The target is a bacterial protein catalogued only as "Conserved protein", and the sequence used may be one domain of it.

Target sequence: MTITTYLQELDELISAASEVEQVEVIRRSIWDTGMECIAVYRYKLRMSDGSPLELTERLVEAQGSVSITKYRYHWQDQNGRLIKRWDNAPHHRQIETFPHHVHDGSETNVLSHEHISGLDTLNRVIAQISNEE

Starting binder sequence: MELFFALLDLQFDVDDEEKQDALDKLADLLEKNMDAFMDAFKDIKADFEKKLGEGMDAEDIYDQFYELLQKMYDKGKITKEEYKEGVKEVKKAR

Structure prediction before any mutation:
């Protein structure tokens, strides 16, 4: 899967899902450095339950294959309180999945979590909101 | 380009939305003026590469961007308003 195909799938999910009411595209930039293709996006979503979800990724493509090298997915309730944040910032060396982790319900509640894509994160958030009807 | 990506990568370490917004505004300014940025980067390239080999922290990256903005302005490649905007966004981000 290439960077453009990955971003196209993400954009199509955002557009198609009724659980995504609004999207603000802060950045969607793709650069070809000759040796590799690099992308960075930052999307602010407002979900149908009023909750904001922010998705940010750095993507690298080599030999037609995309890798997510850095990510931050920040999900808050409609009052701005943290629901979950998935990121791979290397600040929690004690975690088995280091550098990958999730903050669950508060900044200090740091749990092990395997790497997850922005596309898969959005699908999980959509599914959770859909179940809460 | 490596320094430009180092700037964007700071977004993954900052917790504050205002700081993330400042980093994006700075990145937008640099991207709009990429030719001037790349030209000014030639003047600091040796120092940047040395610090990169030693391990750059966020303060090192911000210091490099202050110097770059000054050089772009001194070379007449950005306006005084663009220079002031860039410095403002670096201050907000740090």
């Amino acid at each position: 899967m290439t960077i453009t195909t990955y971003l196209q799938e993400l954009d199509e999910l955002i557009s198609a899902a009724s659980e995504v009411e609004q999207v603000e595209v802060i950045r969607r930039s793709i650069w070809d450095t000759g040796m590799e293709c690099i992308a960075v996006y930052r999307y602010k979503l407002r979900m149908s339950d009023g909750s904001p979800l922010e998705l940010t990724e750095r993507l690298v493509e080599a030999q037609g294959s995309v890798s997510i090298t850095k990510y931050r997915y920040h999900w808050q309730d409609q009052n701005g309180r943290l629901i979950k944040r998935w990121d791979n910032a290397p600040h929690h060396r004690q975690i088995e999945t280091f550098p990958h982790h999730v903050h669950d319900g508060s900044e200090t509640n740091v749990l092990s979590h395997e790497h997850i894509s922005g596309l898969d994160t959005l699908n999980r958030v959509i599914a959770q909101i859909s179940n809460e009807e | 380009m490596e320094l430009f990506f180092a700037l964007l990568d700071l977004q993954f370490d900052v917790d504050d939305e205002e700081k993330q917004d400042a980093l994006d505004k700075l990145a937008d300014l640099l991207e709009k003026n990429m030719d001037a940025f790349m030209d000014a980067f030639k003047d600091i390239k040796a120092d940047f590469e040395k610090k990169l080999g030693e391990g750059m922290d966020a303060e090192d990256i911000y210091d490099q961007f202050y110097e770059l903005l000054q050089k772009m302005y001194d070379k007449g490649k950005i306006t005084k308003e663009e220079y002031k905007e860039g410095v403002k966004e670096v201050k907000k981000a740090r």

Every structure and every change in binding described here is a computational model's prediction, not something observed.

The first mutant carries Q20R, in the binder's helix 2. Gln20 packs on the target's Arg42 and hydrogen-bonds to it through both backbone and side chain. Could you describe how this mutant fares against the target compared with the incumbent, here the starting design?

Result: It is predicted to fare better, so Q20R is carried forward into a new incumbent. Arg20 keeps the backbone hydrogen bond to the target's Arg42, packs on Arg72 and forms a salt bridge with Glu54. That new charge pair probably outweighs the crowding of like charges near Arg42 and Arg72.

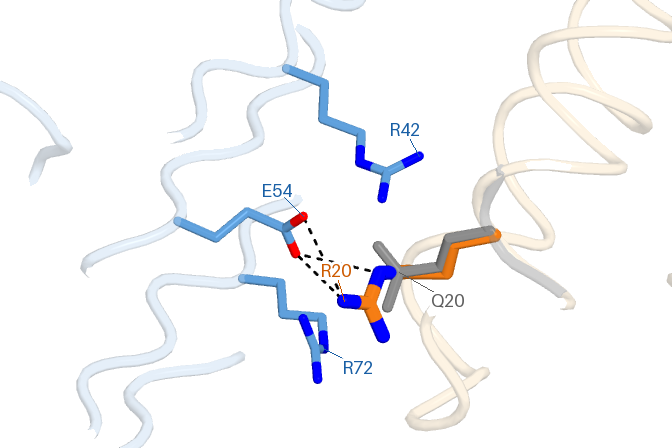
Q20R, with the old side chain in gray, the new one in orange, and the target's Arg42, Glu54 and Arg72 in blue. In every panel, a dashed line is a polar contact in that particular model; some don't hold up in repeat predictions, and the text doesn't count them.

Next come D9I in helix 1 and E31Y in helix 2. Asp9 packs on the target's Arg58 and Lys70 and forms a salt bridge with Arg58. Glu31 forms a salt bridge with the target's Arg27, and hydrogen-bonds to and packs on Trp31. Compare the D9I + E31Y mutant with the incumbent: which binds the target more tightly?

Result: The incumbent does, by prediction, and it stays in place. Ile9 still packs on Arg58 and Lys70 but cannot pair with their charge, while Tyr31 finds no steady contact. The lost charge pairing at position 9 may contribute, though the two substitutions were not separated.

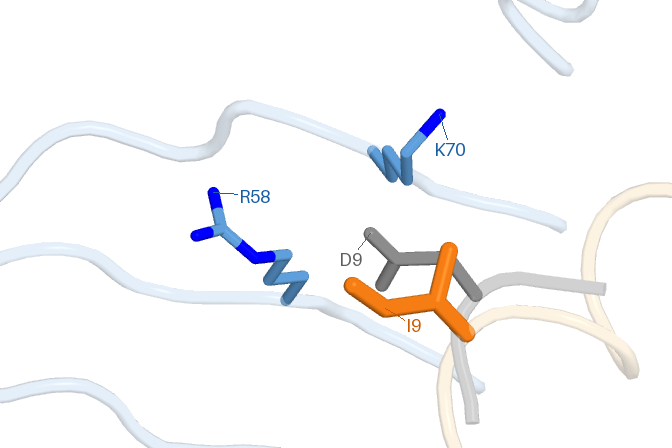
D9I beside the target's Arg58 and Lys70.

Now F12W + D15E. Phe12, in helix 1, packs on the target's Thr56, Glu57, Arg58, Lys70 and Tyr71. Asp15, in the following loop, forms salt bridges with Arg72 and Arg85 but sits near the like-charged Glu107. How would this pair change the binder's engagement with the target?

Result: It is expected to weaken engagement, so neither substitution is kept. Trp12 holds all the old contacts, adds Arg72 and hydrogen-bonds to the backbone of Tyr71. Glu15 behaves much as Asp15 did. The contacts at these two positions don't account for the loss; the larger Trp side chain may simply fit less well.

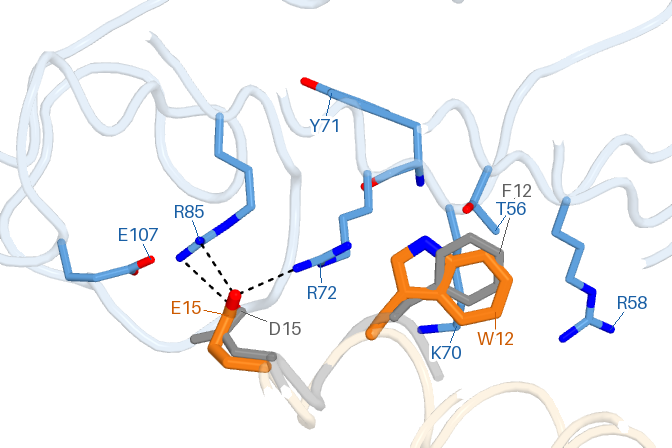
F12W and D15E, with the target's Thr56, Arg58, Lys70, Tyr71, Arg72, Arg85 and Glu107.

The next substitution, F65A, lies in the binder's helix 4, where Phe65 has no steady contact with the target. Does F65A impair binding of this binder to the target?

Result: No, binding is predicted to improve, and F65A joins Q20R in the incumbent. Ala65 does not touch the target either. Elsewhere, the binder's Glu17 stops packing on the target's Lys44, though their salt bridge remains, and Asp21 loses its salt bridge with Lys44. Nothing in the contacts explains the gain.

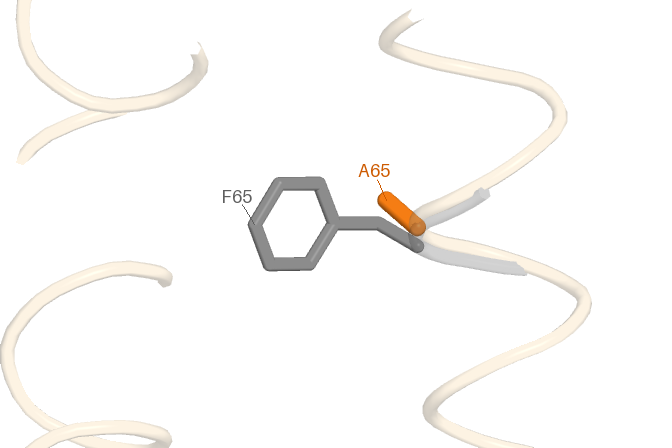
F65A, with no target residue close enough to be drawn.

F5A shortens a helix 1 side chain. Phe5 packs on the target's Trp31, Ile38 and Arg58. Tell me whether F5A leaves the binder binding the target better or worse than the incumbent.

Result: Worse, according to the prediction, and Phe5 stays. Ala5 still reaches Trp31 but not Ile38 or Arg58, and the binder's Glu31 trades its contacts with Trp31 for a hydrogen bond to Ser29. The likely reason is lost hydrophobic surface.

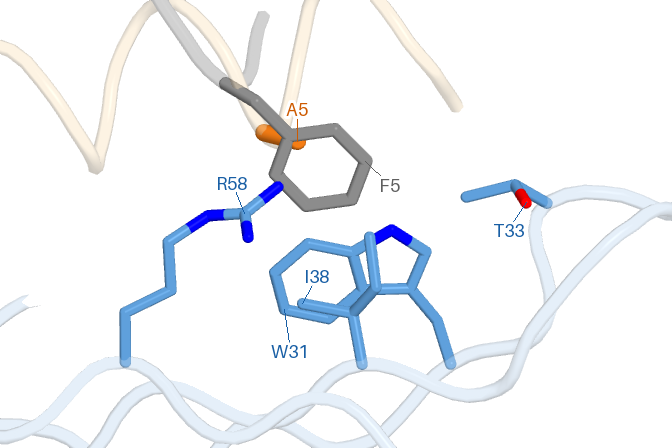
F5A beside the target's Trp31, Thr33, Ile38 and Arg58.

L52E puts a charge in helix 3, where Leu52 makes no steady contact with the target. How does this mutant fare compared with the incumbent?

Result: It is predicted to fare about equally, and the incumbent is unchanged. Glu52 makes no steady target contact either, which fits a position away from the interface.

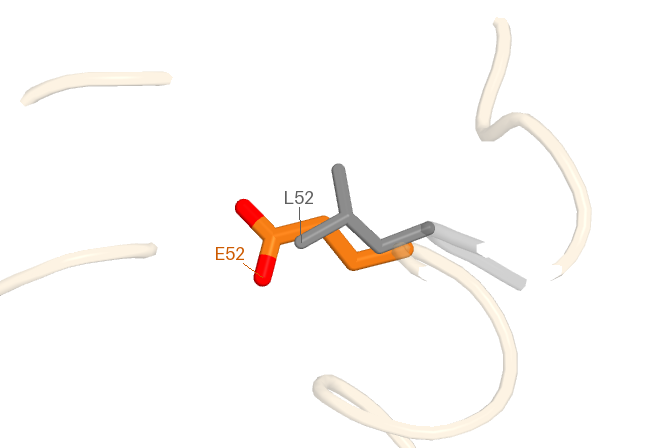
L52E, with no target residue close enough to be drawn.

F12L returns to position 12, where Phe12 packs on the target's Thr56, Glu57, Arg58, Lys70 and Tyr71. Which is the tighter binder, the F12L mutant or the incumbent?

Result: The incumbent, by prediction, so Phe12 remains. Leu12 packs only on Thr56 and Lys70, and the binder's Leu8 loses its packing on Trp31. A smaller side chain without an aromatic ring probably covers too little of this patch.

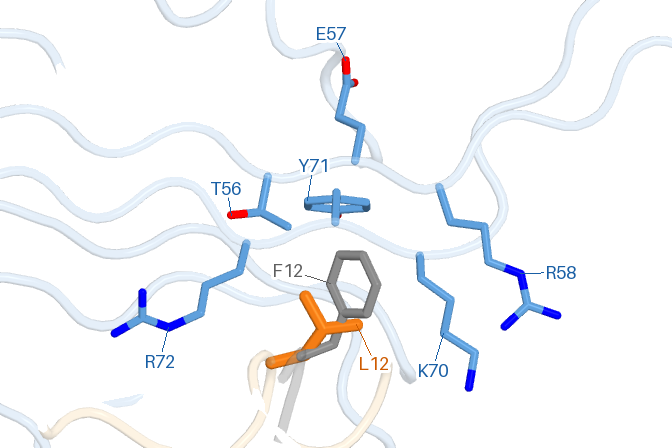
F12L, with the target's Thr56, Glu57, Arg58, Lys70, Tyr71 and Arg72.

D13E lengthens an acid near the end of helix 1. Asp13 only grazes the target's Ala89 and His91. How would D13E change the binder's engagement with the target?

Result: It is expected to leave engagement about unchanged, and Asp13 stays. Glu13 brushes the same two residues plus Pro90. The charge is the same and the contact remains slight, so a small effect is unsurprising.

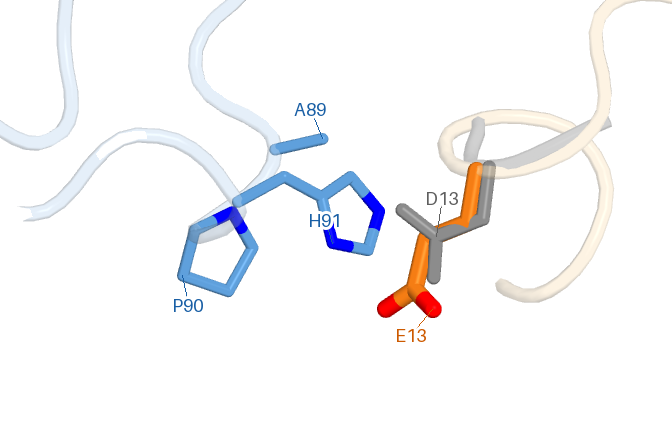
D13E near the target's Ala89, Pro90 and His91.

E31I tests position 31 alone. Glu31 forms a salt bridge with the target's Arg27, and hydrogen-bonds to and packs on Trp31. Does E31I impair binding?

Result: No; binding is predicted to be left about intact, and the incumbent keeps Glu31. Ile31 has only fleeting contact with Arg27 and Trp31. The contacts alone would suggest a loss, so they don't explain this tie; perhaps the acid here contributes little.

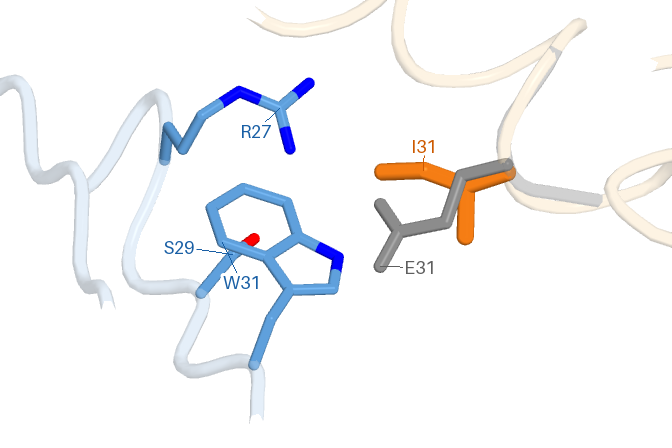
E31I beside the target's Arg27, Ser29 and Trp31.

R20A trims the arginine introduced earlier. Arg20 has a backbone hydrogen bond to the target's Arg42 and a salt bridge with Glu54, with Arg42 and Arg72 close by as like charges. Does R20A leave the binder binding better or worse than the incumbent?

Result: Worse, the prediction says, so Arg20 stays. Ala20 keeps only the backbone hydrogen bond. The binder's Glu17 and Asp21 gain contacts with Lys44, but Asp15 loses its salt bridges with Arg72 and Arg85. Losing the positive charge that pairs with Glu54 is a likely cause.

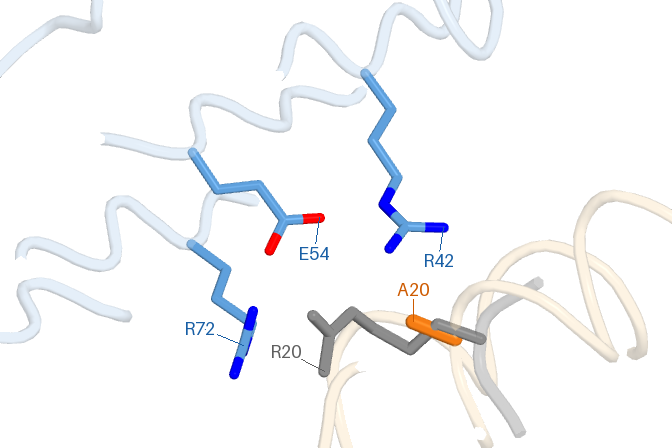
R20A, with the target's Arg42, Glu54 and Arg72.

D24W + D28W replaces two acids in helix 2. Asp24 packs on the target's Ile26, forms salt bridges with Arg27 and Arg42, and has a backbone hydrogen bond to Arg27. Asp28 forms a salt bridge with Arg27. How does this double mutant fare against the incumbent?

Result: It is predicted to fare far worse, and both acids stay. Trp24 packs on Arg27, Val40 and Arg42, and Trp28 on Arg27, but the salt bridges are gone. Removing two negative charges facing arginines probably hurts, though the share of each is unknown.

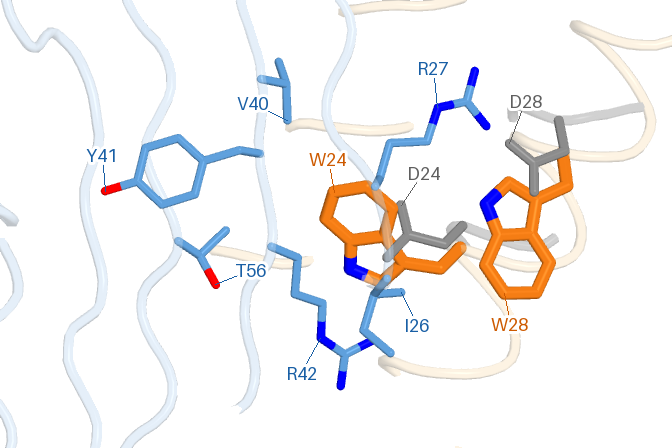
D24W and D28W, with the target's Ile26, Arg27, Val40, Tyr41, Arg42 and Thr56.

F12S places a small polar side chain where Phe12 packs on the target's Thr56, Glu57, Arg58, Lys70 and Tyr71. Compare the F12S mutant with the incumbent: which binds more tightly?

Result: The incumbent, by a large predicted margin, so Phe12 stays again. Ser12 packs only on Lys70 and Arg72. The binder's Asp13 gains a salt bridge with Lys70, but this evidently does not compensate for what is probably a loss of aromatic, hydrophobic surface.

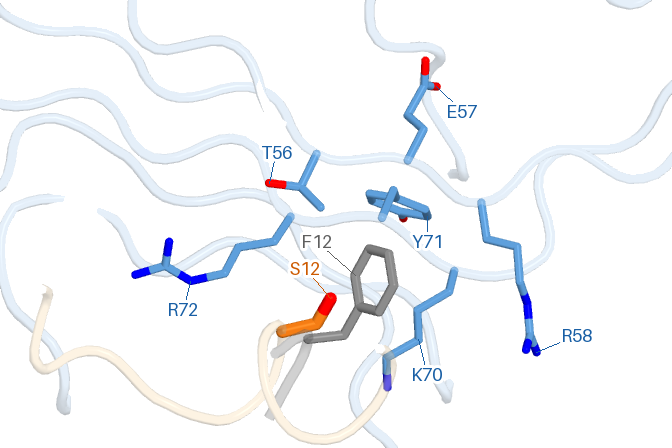
F12S, with the target's Thr56, Glu57, Arg58, Lys70, Tyr71 and Arg72.

E17Y + D24W again alters helix 2. Glu17 forms a salt bridge with the target's Lys44; Asp24 packs on Ile26, and pairs with Arg27 and Arg42. How would this pair change engagement with the target?

Result: It is expected to weaken engagement greatly, and neither substitution is adopted. Tyr17 hydrogen-bonds to Lys44, and Trp24 packs on Arg27, Val40, Arg42 and Thr56. Lost negative charge is again a plausible reason, but the two effects cannot be separated.

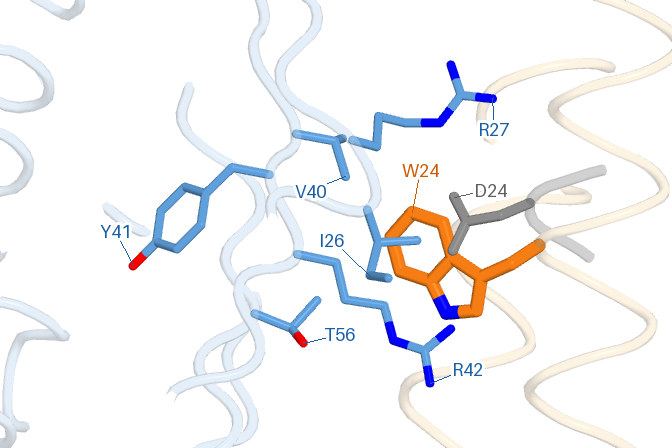
D24W, with the target's Ile26, Arg27, Val40, Tyr41, Arg42 and Thr56.

L8P falls within helix 1, where Leu8 packs on the target's Arg27, Trp31 and Val40. Does L8P impair binding?

Result: Yes, binding is predicted to be badly impaired, and Leu8 stays. Pro8 scarcely meets Arg27, and the binder's Asp24 loses its salt bridge with that residue. Proline tends to disrupt helices, which may explain why the damage spreads.

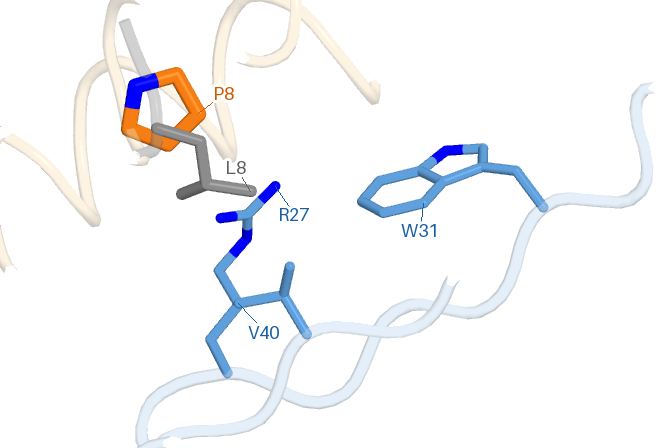
L8P beside the target's Arg27, Trp31 and Val40.

F4M + D15N comes next. Phe4, in helix 1, packs on the target's Trp31. Asp15 forms salt bridges with Arg72 and Arg85, with like-charged Glu107 nearby. Is the binding of this mutant better or worse than the incumbent's?

Result: Better, by prediction, so F4M and D15N join Q20R and F65A in the incumbent. Met4 still packs on Trp31, and Asn15 hydrogen-bonds to Arg72 and Arg85. Relief from the like charge of Glu107 may help, but the pair was not split.

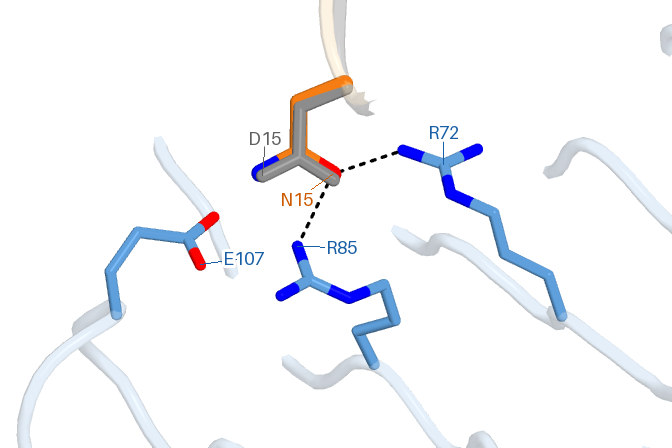
D15N, with the target's Arg72, Arg85 and Glu107.

M1V + F12Y changes the first residue and position 12. Met1 packs on the target's Trp31; Phe12 packs on Thr56, Glu57, Arg58, Lys70 and Tyr71. How does the mutant fare compared with the incumbent?

Result: It is predicted to fare far worse, and the incumbent stands. Val1 has no steady contact. Tyr12 packs on Thr56, Lys70 and Tyr71 and hydrogen-bonds to the backbone of Arg58. The shorter Val probably cannot replace Met1 on Trp31, but the share of each substitution is unresolved.

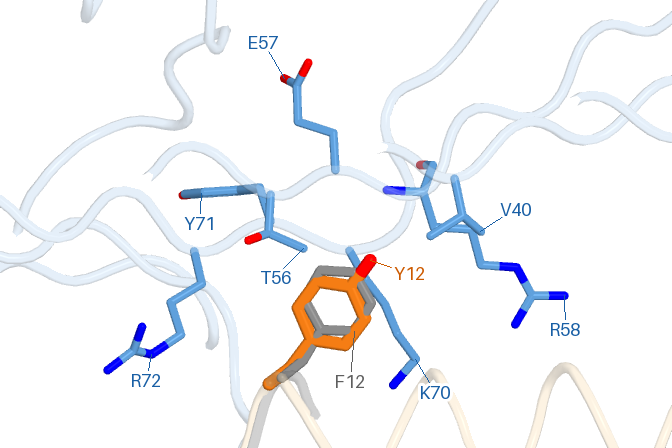
F12Y, with the target's Val40, Thr56, Glu57, Arg58, Lys70, Tyr71 and Arg72.

M1Q changes the first residue alone, where Met1 packs on the target's Trp31. Which is predicted to bind more tightly, the M1Q mutant or the incumbent?

Result: The incumbent does, by prediction, so Met1 stays. Gln1 merely skims Thr33, and the binder's Glu31 stops packing on Trp31. A polar side chain is probably a poorer partner for that aromatic surface.

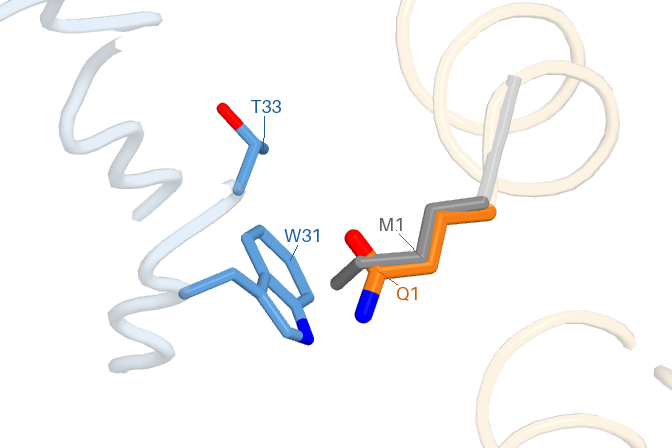
M1Q near the target's Trp31 and Thr33.

E17D + R20E alters two charged residues in helix 2. Glu17 forms a salt bridge with the target's Lys44. Arg20 forms one with Glu54, packs on Arg72 and has a backbone hydrogen bond to Arg42. How would this pair change engagement with the target?

Result: It is expected to weaken engagement severely, and the incumbent remains. The model cannot settle on a reliable placement for this mutant, so no new contacts can be described. Reversing the charge that faces Glu54 is a likely contributor, but E17D came with it.

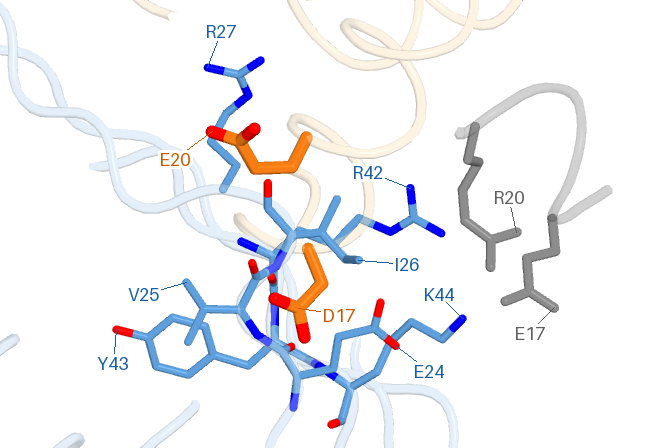
E17D and R20E, laid onto the earlier design's pose, with the target's Glu24, Val25, Ile26, Arg27, Arg42, Tyr43 and Lys44.

The overall best design is therefore the starting binder with F4M, D15N, Q20R and F65A, predicted to bind far better than the start.

Final binder sequence: MELMFALLDLQFDVNDEEKRDALDKLADLLEKNMDAFMDAFKDIKADFEKKLGEGMDAEDIYDQAYELLQKMYDKGKITKEEYKEGVKEVKKAR

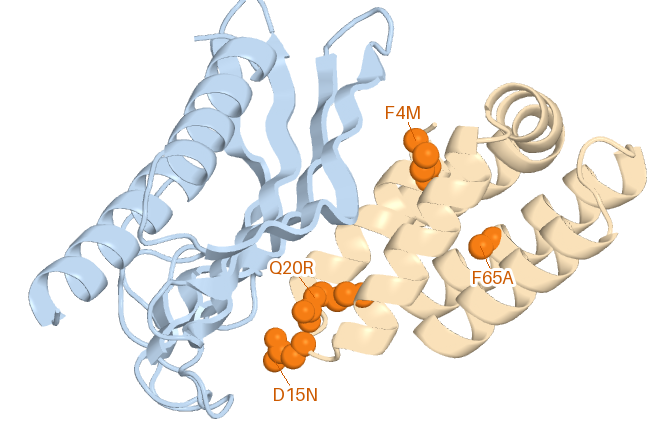
The whole final complex, target in pale blue and binder in pale orange, with the side chains that differ from the start as orange spheres.

What does this target want from a binder? The predictions favor a hydrophobic face on helix 1 and its lead-in: Met1, Leu8 and Phe5 against the target's Trp31 and its neighbors, and Phe12 over Thr56, Arg58, Lys70 and Tyr71. At position 12, Leu and Ser each do worse alone; Trp and Tyr also lose, but only in company. Met is acceptable at position 4, at least alongside D15N.

Helix 2 should offer acids to the target's basic strands, with Asp24 and Asp28 facing Arg27, though they were tested only in pairs. Position 20 is the exception: it favors a positive side chain for Glu54. Position 31 tolerates losing its acid, and Asn at position 15 looks promising but unproven by itself. Avoid proline within helix 1, small or polar side chains on the hydrophobic face, and tryptophan in place of helix 2's acids. Finally, F65A is a reminder that a residue away from the interface can still matter, for reasons the contacts don't show.